# Antibody Fv variants against a Tenacibaculum lipocalin-like domain-containing protein

Target, the Tenacibaculum lipocalin-like domain-containing protein: MKRVIILLFLMLGTTSLSYSQELKTLVSGKWFVDSMKIGDEKFEFSDGKNWLELSPDGRYQVMMSNKEESGTWKLIAGAKELEFDNESFEENLKIEKITETMLLVSARNKETIYTMWLKK

Starting Fv, numbered sequentially along each chain: VH: EVQLQQSGPGLVKPSQTLSLTCAISGDSLSNSNSAWNWIRQSPSRGLEWLGRTYYNSRWRNDYAVSVKSRITINPDTSKNQFSLQLNSVTPEDTAVYYCARERIYEWWLLLLPALDVWGQGTMVTVSS VL: QAVVTQPASVSGSPGQSITISCTGTSSDVGGYKFTSWYQQHPGKAPKLIIYEAGARLSGISYRFSGSKSGNTASLTISGLQAEDEANYYCSSSSGGYSFGGGTKVTVL

Co-folded model of the target and the binder:
């Protein structure tokens, strides 16, 4: 009885971890761009040349097209979105799929939908 | 599938105007992610960019400095075509002329400007 | 207006890897000019093979790869095949296009 109750509280405690905290843990880290779909066109990228690093403390760094940039980011967990402090974005990045090793995001920019596949 | 089909005369006399047309299928001339370019190729100068036209709130043109005083590139949205006019030609304007689509994707730091679709080429000889 | 320089020719045997360099002048300072690579077979129009940042459209063979360091862009062709024998042009874009003189690739 006592061991079952303790185990149940531990299981309930671990299952009560915030969805936001679990998602932030998965999203945090360095992600390498593997491929993109831009409108109807598909692009494949060279290994390791384009990447996005999301720090748990809310800072990001990005290397893309031989240019580097940094700033702040935050997770909007209820919407499964990533928000950046960059004025160039019309929309947040929507998280379409995420695992420990794979991140699929999308956004609209003007009339074009960008879909980006990243890996760790 | 996007295709560019060129037309126009292959022989032009000195001091006359060279005129070529490029017809577009599979894309729209007014697509905001596209720009419409003319390039020429000769043994003496290799590949040489001449200019482009594109729609961004209005029709705009960019011309290479070397030909800026003699060149006009015009869109024709009703025919989904664009043209090249090069005035006052000399034998040094003898070249194969290409039209090409420039694709411009801009998102975050990503900018991929390149000439992704080319016409078949038109040999233009400037000779008496 | 950028000036970009390529070697006149490069050769290799079938199955080897070759690399073609494309070097800009000091007027390309900052490395913010966008490079792209074109393949041209005799009598044909140029064909785009590599975008800036090594991006490759899905229809282009994985044997083609691009890189850039400082003022030098490089095109590498791995697993060289007879059909790779062509002229290769780099371009630099920063408002218009400037093309290199071309590199003739010969497969021995």
């Amino acid at each position: 009885m006592k061991r079952v109750i303790i185990l149940l509280f531990l299981m309930l405690g671990t299952t009560s971890l915030s969805y936001s905290q679990e998602l932030k843990t998965l999203v945090s880290g360095k992600w390498f761009v593997d491929s993109m779909k831009i409108g109807d066109e598909k692009f494949e990228f060279s290994d390791g040349k384009n990447w996005l690093e999301l720090s748990p403390d809310g800072r990001y760094q990005v290397m893309m097209s031989n240019k580097e940039e940094s700033g702040t980011w935050k997770l909007i967990a209820g919407a499964k979105e990533l928000e950046f402090d960059n004025e160039s974005f019309e929309e947040n990045l929507k998280i379409e799929k995420i695992t420990e090793t794979m991140l699929l995001v999308s956004a609209r920019n003007k009339e074009t939908i960008y879909t980006m596949w990243l890996k760790k | 599938e996007v295709q560019l089909q060129q037309s126009g005369p292959g022989l032009v006399k000195p001091s006359q105007t060279l005129s070529l047309t490029c017809a577009i299928s599979g894309d729209s001339l007014s697509n905001s992610n596209s720009a419409w370019n003319w390039i020429r190729q000769s043994p003496s100068r290799g590949l040489e960019w001449l200019g482009r036209t594109y729609y961004n709130s209005r029709w705009r043109n960019d011309y290479a400095v070397s030909v800026k005083s003699r060149i006009t590139i015009n869109p024709d949205t009703s025919k989904n075509q664009f043209s090249l006019q090069l005035n006052s030609v000399t034998p040094e304007d003898t070249a194969v002329y290409y039209c090409a689509r420039e694709r411009i994707y801009e998102w975050w730091l990503l900018l991929l400007p390149a000439l992704d679709v080319w016409g078949q080429g038109t040999m233009v000889t400037v000779s008496s | 207006q950028a000036v970009v320089t390529q070697p006149a020719s490069v050769s290799g045997s079938p199955g080897q890897s070759i690399t073609i360099s494309c070097t800009g002048t000091s007027s390309d300072v900052g490395g913010y000019k966008f490079t792209s690579w074109y393949q041209q077979h005799p009598g044909k129009a140029p064909k785009l093979i590599i975008y800036e940042a090594g991006a490759r459209l899905s229809g282009i063979s994985y044997r083609f790869s691009g890189s850039k360091s400082g003022n030098t862009a490089s095109l590498t062709i791995s697993g060289l095949q007879a059909e790779d024998e062509a002229n290769y042009y780099c371009s630099s874009s920063s408002g218009g296009y400037s093309f290199g003189g071309g590199t003739k690739v010969t497969v021995l």

All structures and outcomes here were computational predictions, untested by experiment.

## Heavy-chain N33E and L109R, light-chain Y32H and S94N

Together, these changes were predicted to be neutral. In CDR-H3, R109 added a salt bridge to target E69 and a hydrogen bond to target S88, but E33 in CDR-H1 lost asparagine's hydrogen bond to target T112. Light-chain H32 still touched target K67, and N94 made no steady contact. Gains and losses may have cancelled.

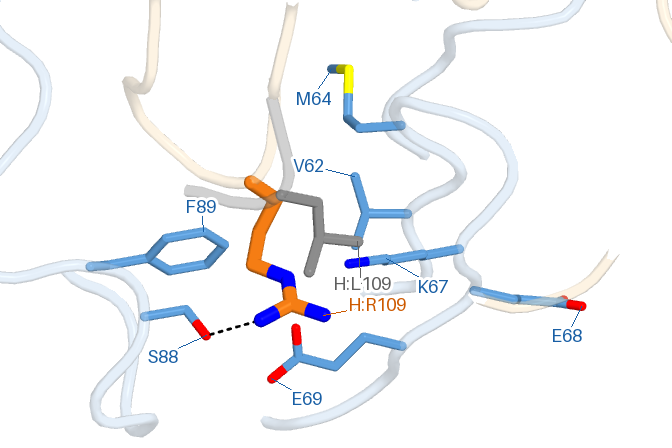
Heavy-chain L109R near target M64, E69 and S88, with the old side chain gray, the new one orange and target residues blue. In every panel, a dashed line is a polar contact in that particular model; only those that persist from model to model count as bonds in the text.

## Heavy-chain L112F, light-chain S58I

This mutant ranked level with the baseline. Heavy-chain F112 exchanged one hydrophobic partner, target F43, for another, I38. In CDR-L2, I58 lost serine's side-chain hydrogen bond to target K42 but kept the backbone pairing, which needs no hydroxyl.

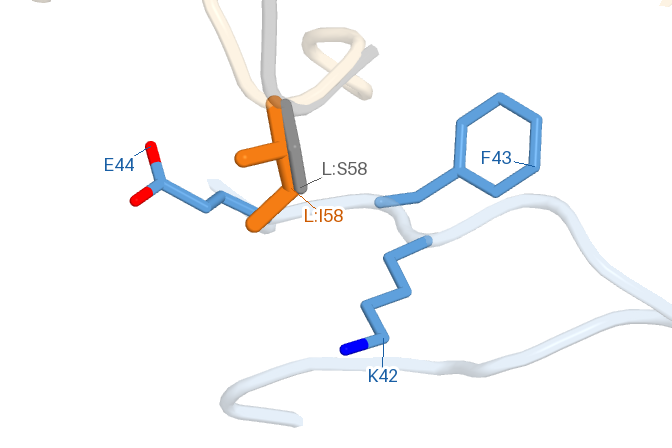
Light-chain S58I beside target K42, F43 and E44.

## Heavy-chain L109F and L112V, light-chain Y32F and L57M

The combination was predicted to be deleterious. All four original residues had touched the target, including heavy-chain L112 and light-chain L57 against target F43. The mutant could not be placed reliably, so contacts offered no explanation.

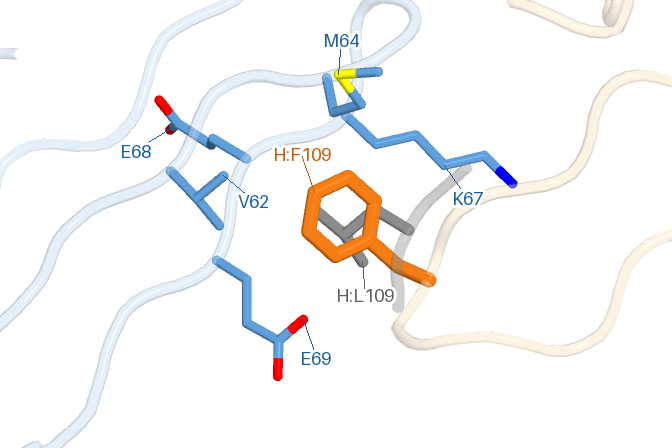
Heavy-chain L109F with target M64, K67 and E69.

## Heavy-chain L110I, light-chain A55S

These conservative changes were expected to leave affinity unchanged. Heavy-chain I110 retained target M36 and M64 and added F45, while light-chain S55 stayed against target F45. Hydrogen bonds to target N109 and N66 disappeared elsewhere, possibly offsetting the extra packing.

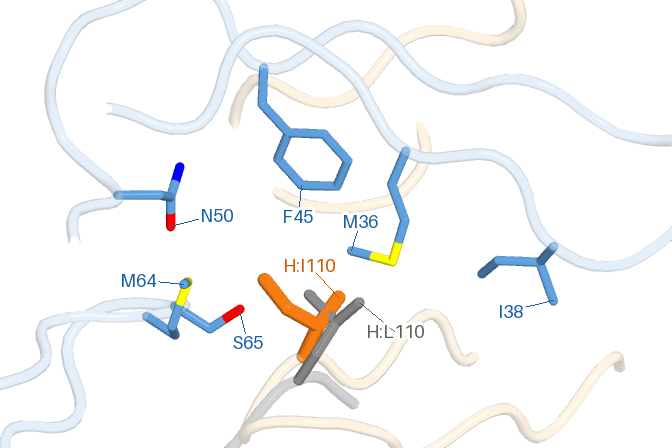
Heavy-chain L110I among target M36, F45 and M64.

## Heavy-chain Y105K and L110W

The double mutant ranked lower. Y105 had lain against target I38 and F43 and hydrogen-bonded to E41, while L110 had met the target's two methionines, M36 and M64. Added charge or bulk might have disturbed this hydrophobic patch, but no trustworthy pose emerged to show it.

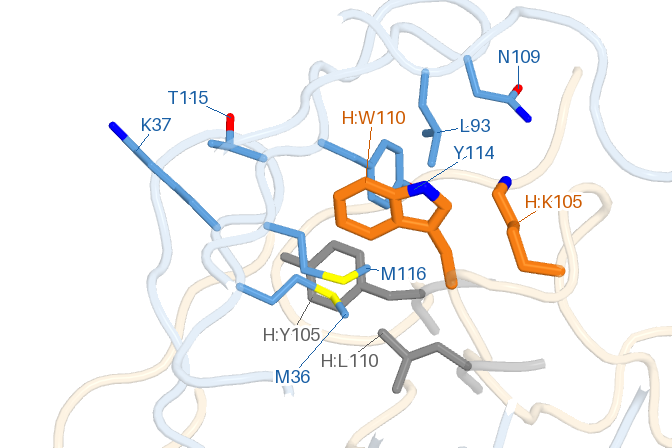
Heavy-chain Y105K and L110W with target M36, N109 and Y114.

## Light-chain Y51M

Y51M alone was expected to enhance affinity greatly, and it became the baseline. This framework residue, just before CDR-L2, touched target F43 both as tyrosine and as methionine. Light-chain A53 gained a backbone hydrogen bond to target N50 and heavy-chain W108 reached target M64, although some other contacts were lost. The slimmer, flexible methionine probably let the surrounding loops settle better.

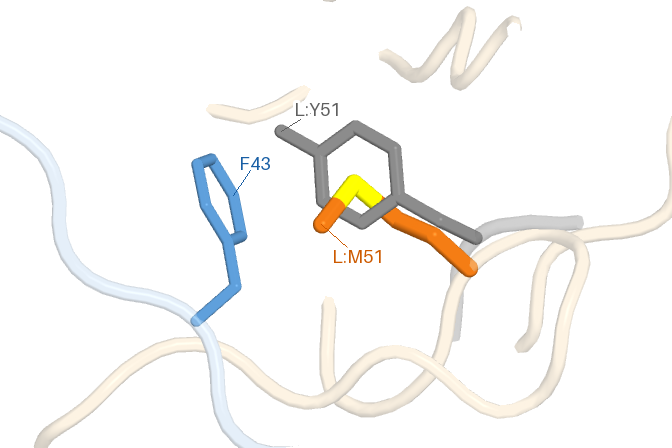
Light-chain Y51M against target F43.

## Heavy-chain R103L, Y105F and L112F, light-chain F34Y

This set was predicted to be beneficial and was carried forward. Where R103 had lacked a steady partner, leucine packed against target I38, E41 and F43. F105 now met target M36 and I38, F112 met target M64, and light-chain Y34 merely grazed target K67.

The pose shifted, and heavy-chain S32 and N33 gained hydrogen bonds to the target's N109–E111 stretch. Better coverage of the hydrophobic strand residues plausibly helped, but no single change could be credited.

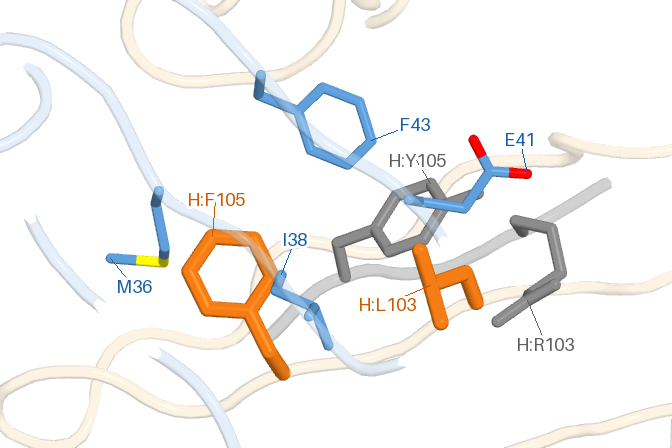
Heavy-chain R103L and Y105F near target M36, I38 and F43.

## Heavy-chain L109G and P113I

The pair ranked higher and became the next baseline. L109 had by now only brushed target N86 and S88, whereas glycine made a backbone hydrogen bond to S88. I113, like the proline, had no steady contact. Nearby, heavy-chain W107 gained a hydrogen bond to target Y114, and F112 reached target M36. Either change could have given CDR-H3 the backbone freedom to fit more closely.

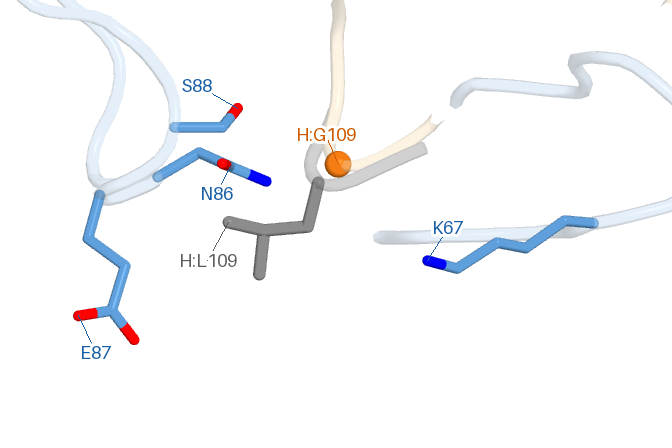
Heavy-chain L109G beside target N86 and S88.

## Heavy-chain R101H and L103M, light-chain A53Y and G54N

These four changes were expected to reduce affinity. H101 lost arginine's salt bridges to target D40 and E41, while M103 preserved leucine's packing. Light-chain Y53 and N54 formed hydrogen bonds to target N66 and D47, but A53's backbone bonds to target N50 and S65 vanished. Shorter and mostly uncharged, histidine likely suited the acidic pair poorly, though CDR-L2 may have shared the blame.

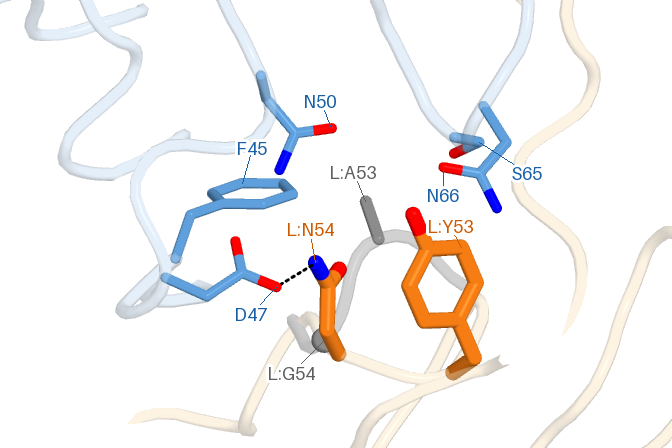
Light-chain A53Y and G54N near target D47, N50, S65 and N66, with the old binder laid onto the new pose.

## Heavy-chain E102Q

E102Q was predicted to be neutral. Neither side chain held a target contact, so this CDR-H3 charge seemed unimportant, even though heavy-chain W107 lost its hydrogen bond to target Y114.

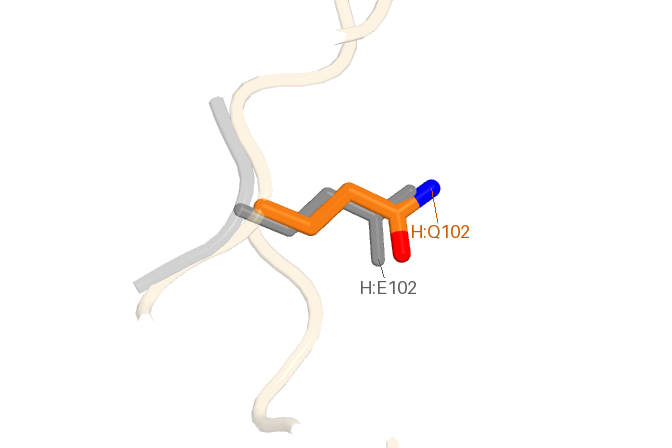
Heavy-chain E102Q, with no target residue close enough to draw.

## Heavy-chain N33I, F105Y, G109P and D116N

This mutant ranked below the baseline. N33's amide had supported a hydrogen-bond network with target N109, E111 and T112, but isoleucine only packed on T112. Y105 lost contact with target N109, and P109 traded the backbone bond to target S88 for packing on target V62, M64 and E69. N116 hydrogen-bonded to target E41. The lost hydrogen bonds seemed the likeliest cost.

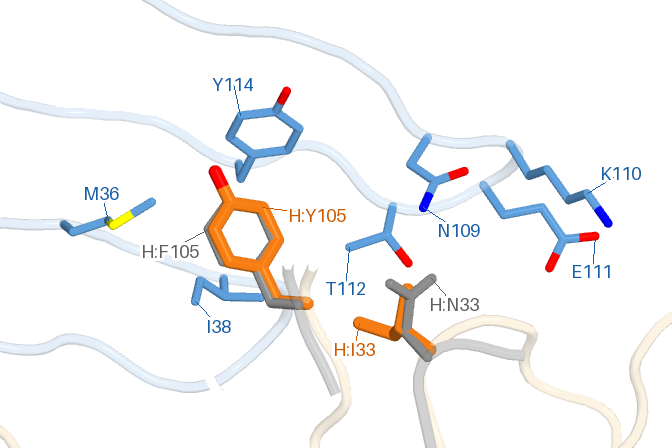
Heavy-chain N33I and F105Y with target M36, I38, N109 and T112.

## Heavy-chain N33S and A114I

Predicted affinity fell with these two changes. S33 kept only part of asparagine's network, bonding to target T112 and the N109 backbone. I114 reached target F43, which alanine had not, but heavy-chain L103 lost both target I38 and F43. The larger residue may have displaced a useful neighbour.

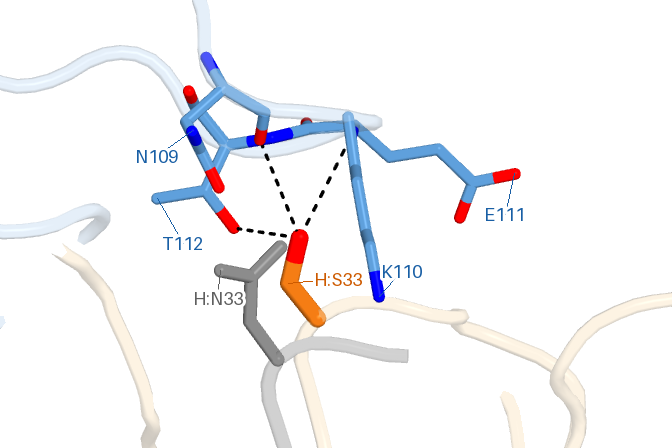
Heavy-chain N33S beside target N109 through T112.

## Heavy-chain R60H and A114I

This pairing was also predicted to be deleterious. Position 60 in CDR-H2 made no steady contact with either side chain. I114 again took up target F43 as heavy-chain L103 lost it. That repetition suggested crowding, although A114I was never tested alone.

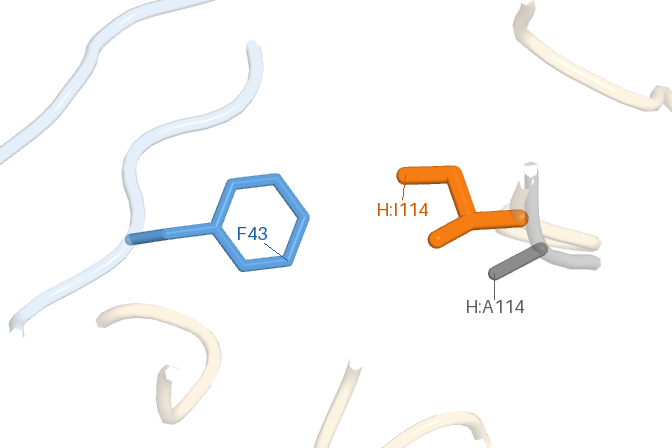
Heavy-chain A114I against target F43.

## Light-chain E52S and R56V

These CDR-L2 changes were expected to reduce affinity sharply. S52 lost glutamate's hydrogen bond and packing with target S65. V56 kept the backbone pairing with target E44, but lost arginine's salt bridge to it and hydrogen bond to target S46. Light-chain backbone bonds to target S65 and N66 went too, suggesting that the long polar side chains had helped anchor the loop.

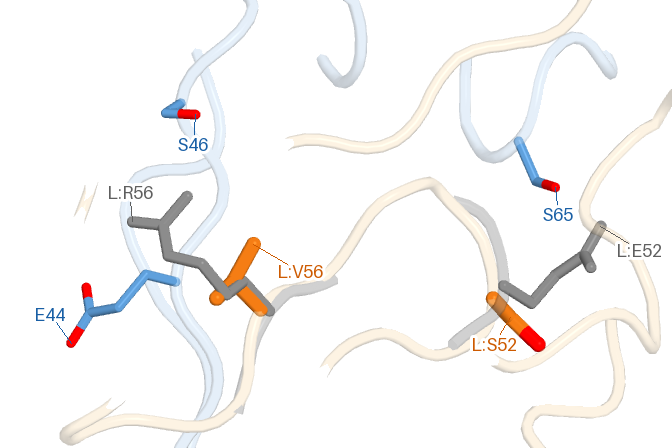
Light-chain E52S and R56V with target E44, S46 and S65.

## Heavy-chain S32E and F105Y, light-chain M51Y and L57P

The mutant ranked far lower. Its pose shifted, heavy-chain E32 lost the backbone bond to target E111, and neighbouring N33 lost several hydrogen bonds. Y105 retained only target I38. Light-chain Y51 still touched target F43, but P57 no longer did. Undoing the favourable Y51M change probably contributed, though the others could not be excluded.

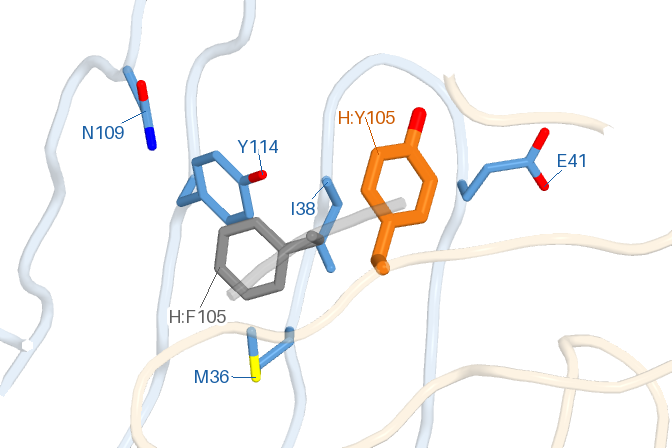
Heavy-chain F105Y with target M36, I38, N109 and Y114.

## Heavy-chain D116N

On its own, D116N was predicted to be neutral. Aspartate had sat close to the like charges of target D40 and E41, and asparagine replaced that with a hydrogen bond to E41. Heavy-chain W107 meanwhile lost target M64 and its bond to Y114, perhaps cancelling any benefit.

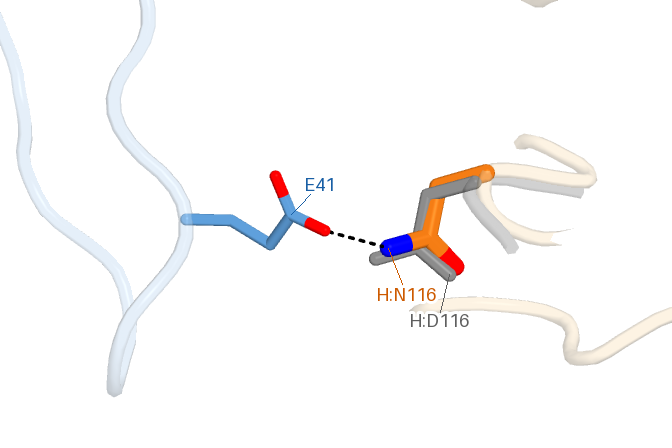
Heavy-chain D116N beside target E41.

## The resulting design and the target's preferences

The best design ranked far above the start, with a confidently modelled interface. It carried heavy-chain R103L, Y105F, L109G, L112F and P113I, plus light-chain F34Y and Y51M.

Its sequence: VH: EVQLQQSGPGLVKPSQTLSLTCAISGDSLSNSNSAWNWIRQSPSRGLEWLGRTYYNSRWRNDYAVSVKSRITINPDTSKNQFSLQLNSVTPEDTAVYYCARELIFEWWGLLFIALDVWGQGTMVTVSS VL: QAVVTQPASVSGSPGQSITISCTGTSSDVGGYKYTSWYQQHPGKAPKLIIMEAGARLSGISYRFSGSKSGNTASLTISGLQAEDEANYYCSSSSGGYSFGGGTKVTVL

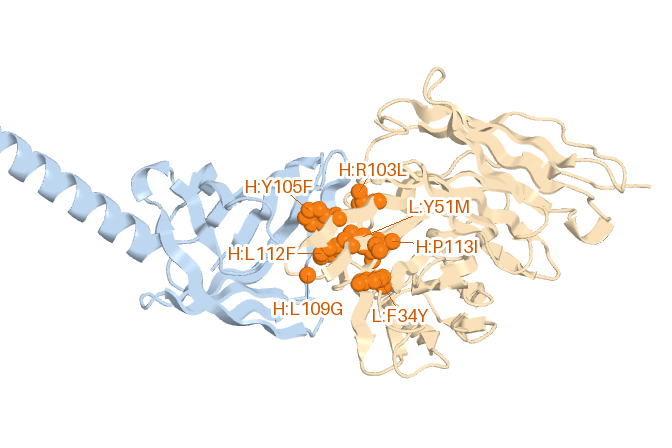
The whole final complex, with the target pale blue, the binder pale orange and side chains that differ from the start as orange spheres.

The predictions favoured a hydrophobic CDR-H3 over the target's strands. Heavy-chain L103, F105, L110 and F112 covered target M36, I38, F43, F45 and M64. Heavy-chain W107 and W108, never varied, lay against target aromatics including Y60, F84, F89 and Y114. The clearest single preference was methionine over tyrosine at light-chain 51, beside target F43.

Around that core, the models favoured specific polar partners: heavy-chain N33 for target N109–T112, heavy-chain R101 for target D40 and E41, light-chain E52 for target S65, and light-chain R56 for target E44. Glycine at heavy-chain 109 accompanied a backbone bond to target S88.

Though the evidence came from combined changes, the predictions argued against shortening those polar side chains, putting proline at light-chain 57, or adding bulk at heavy-chain 114, where a new contact coincided with the loss of existing ones.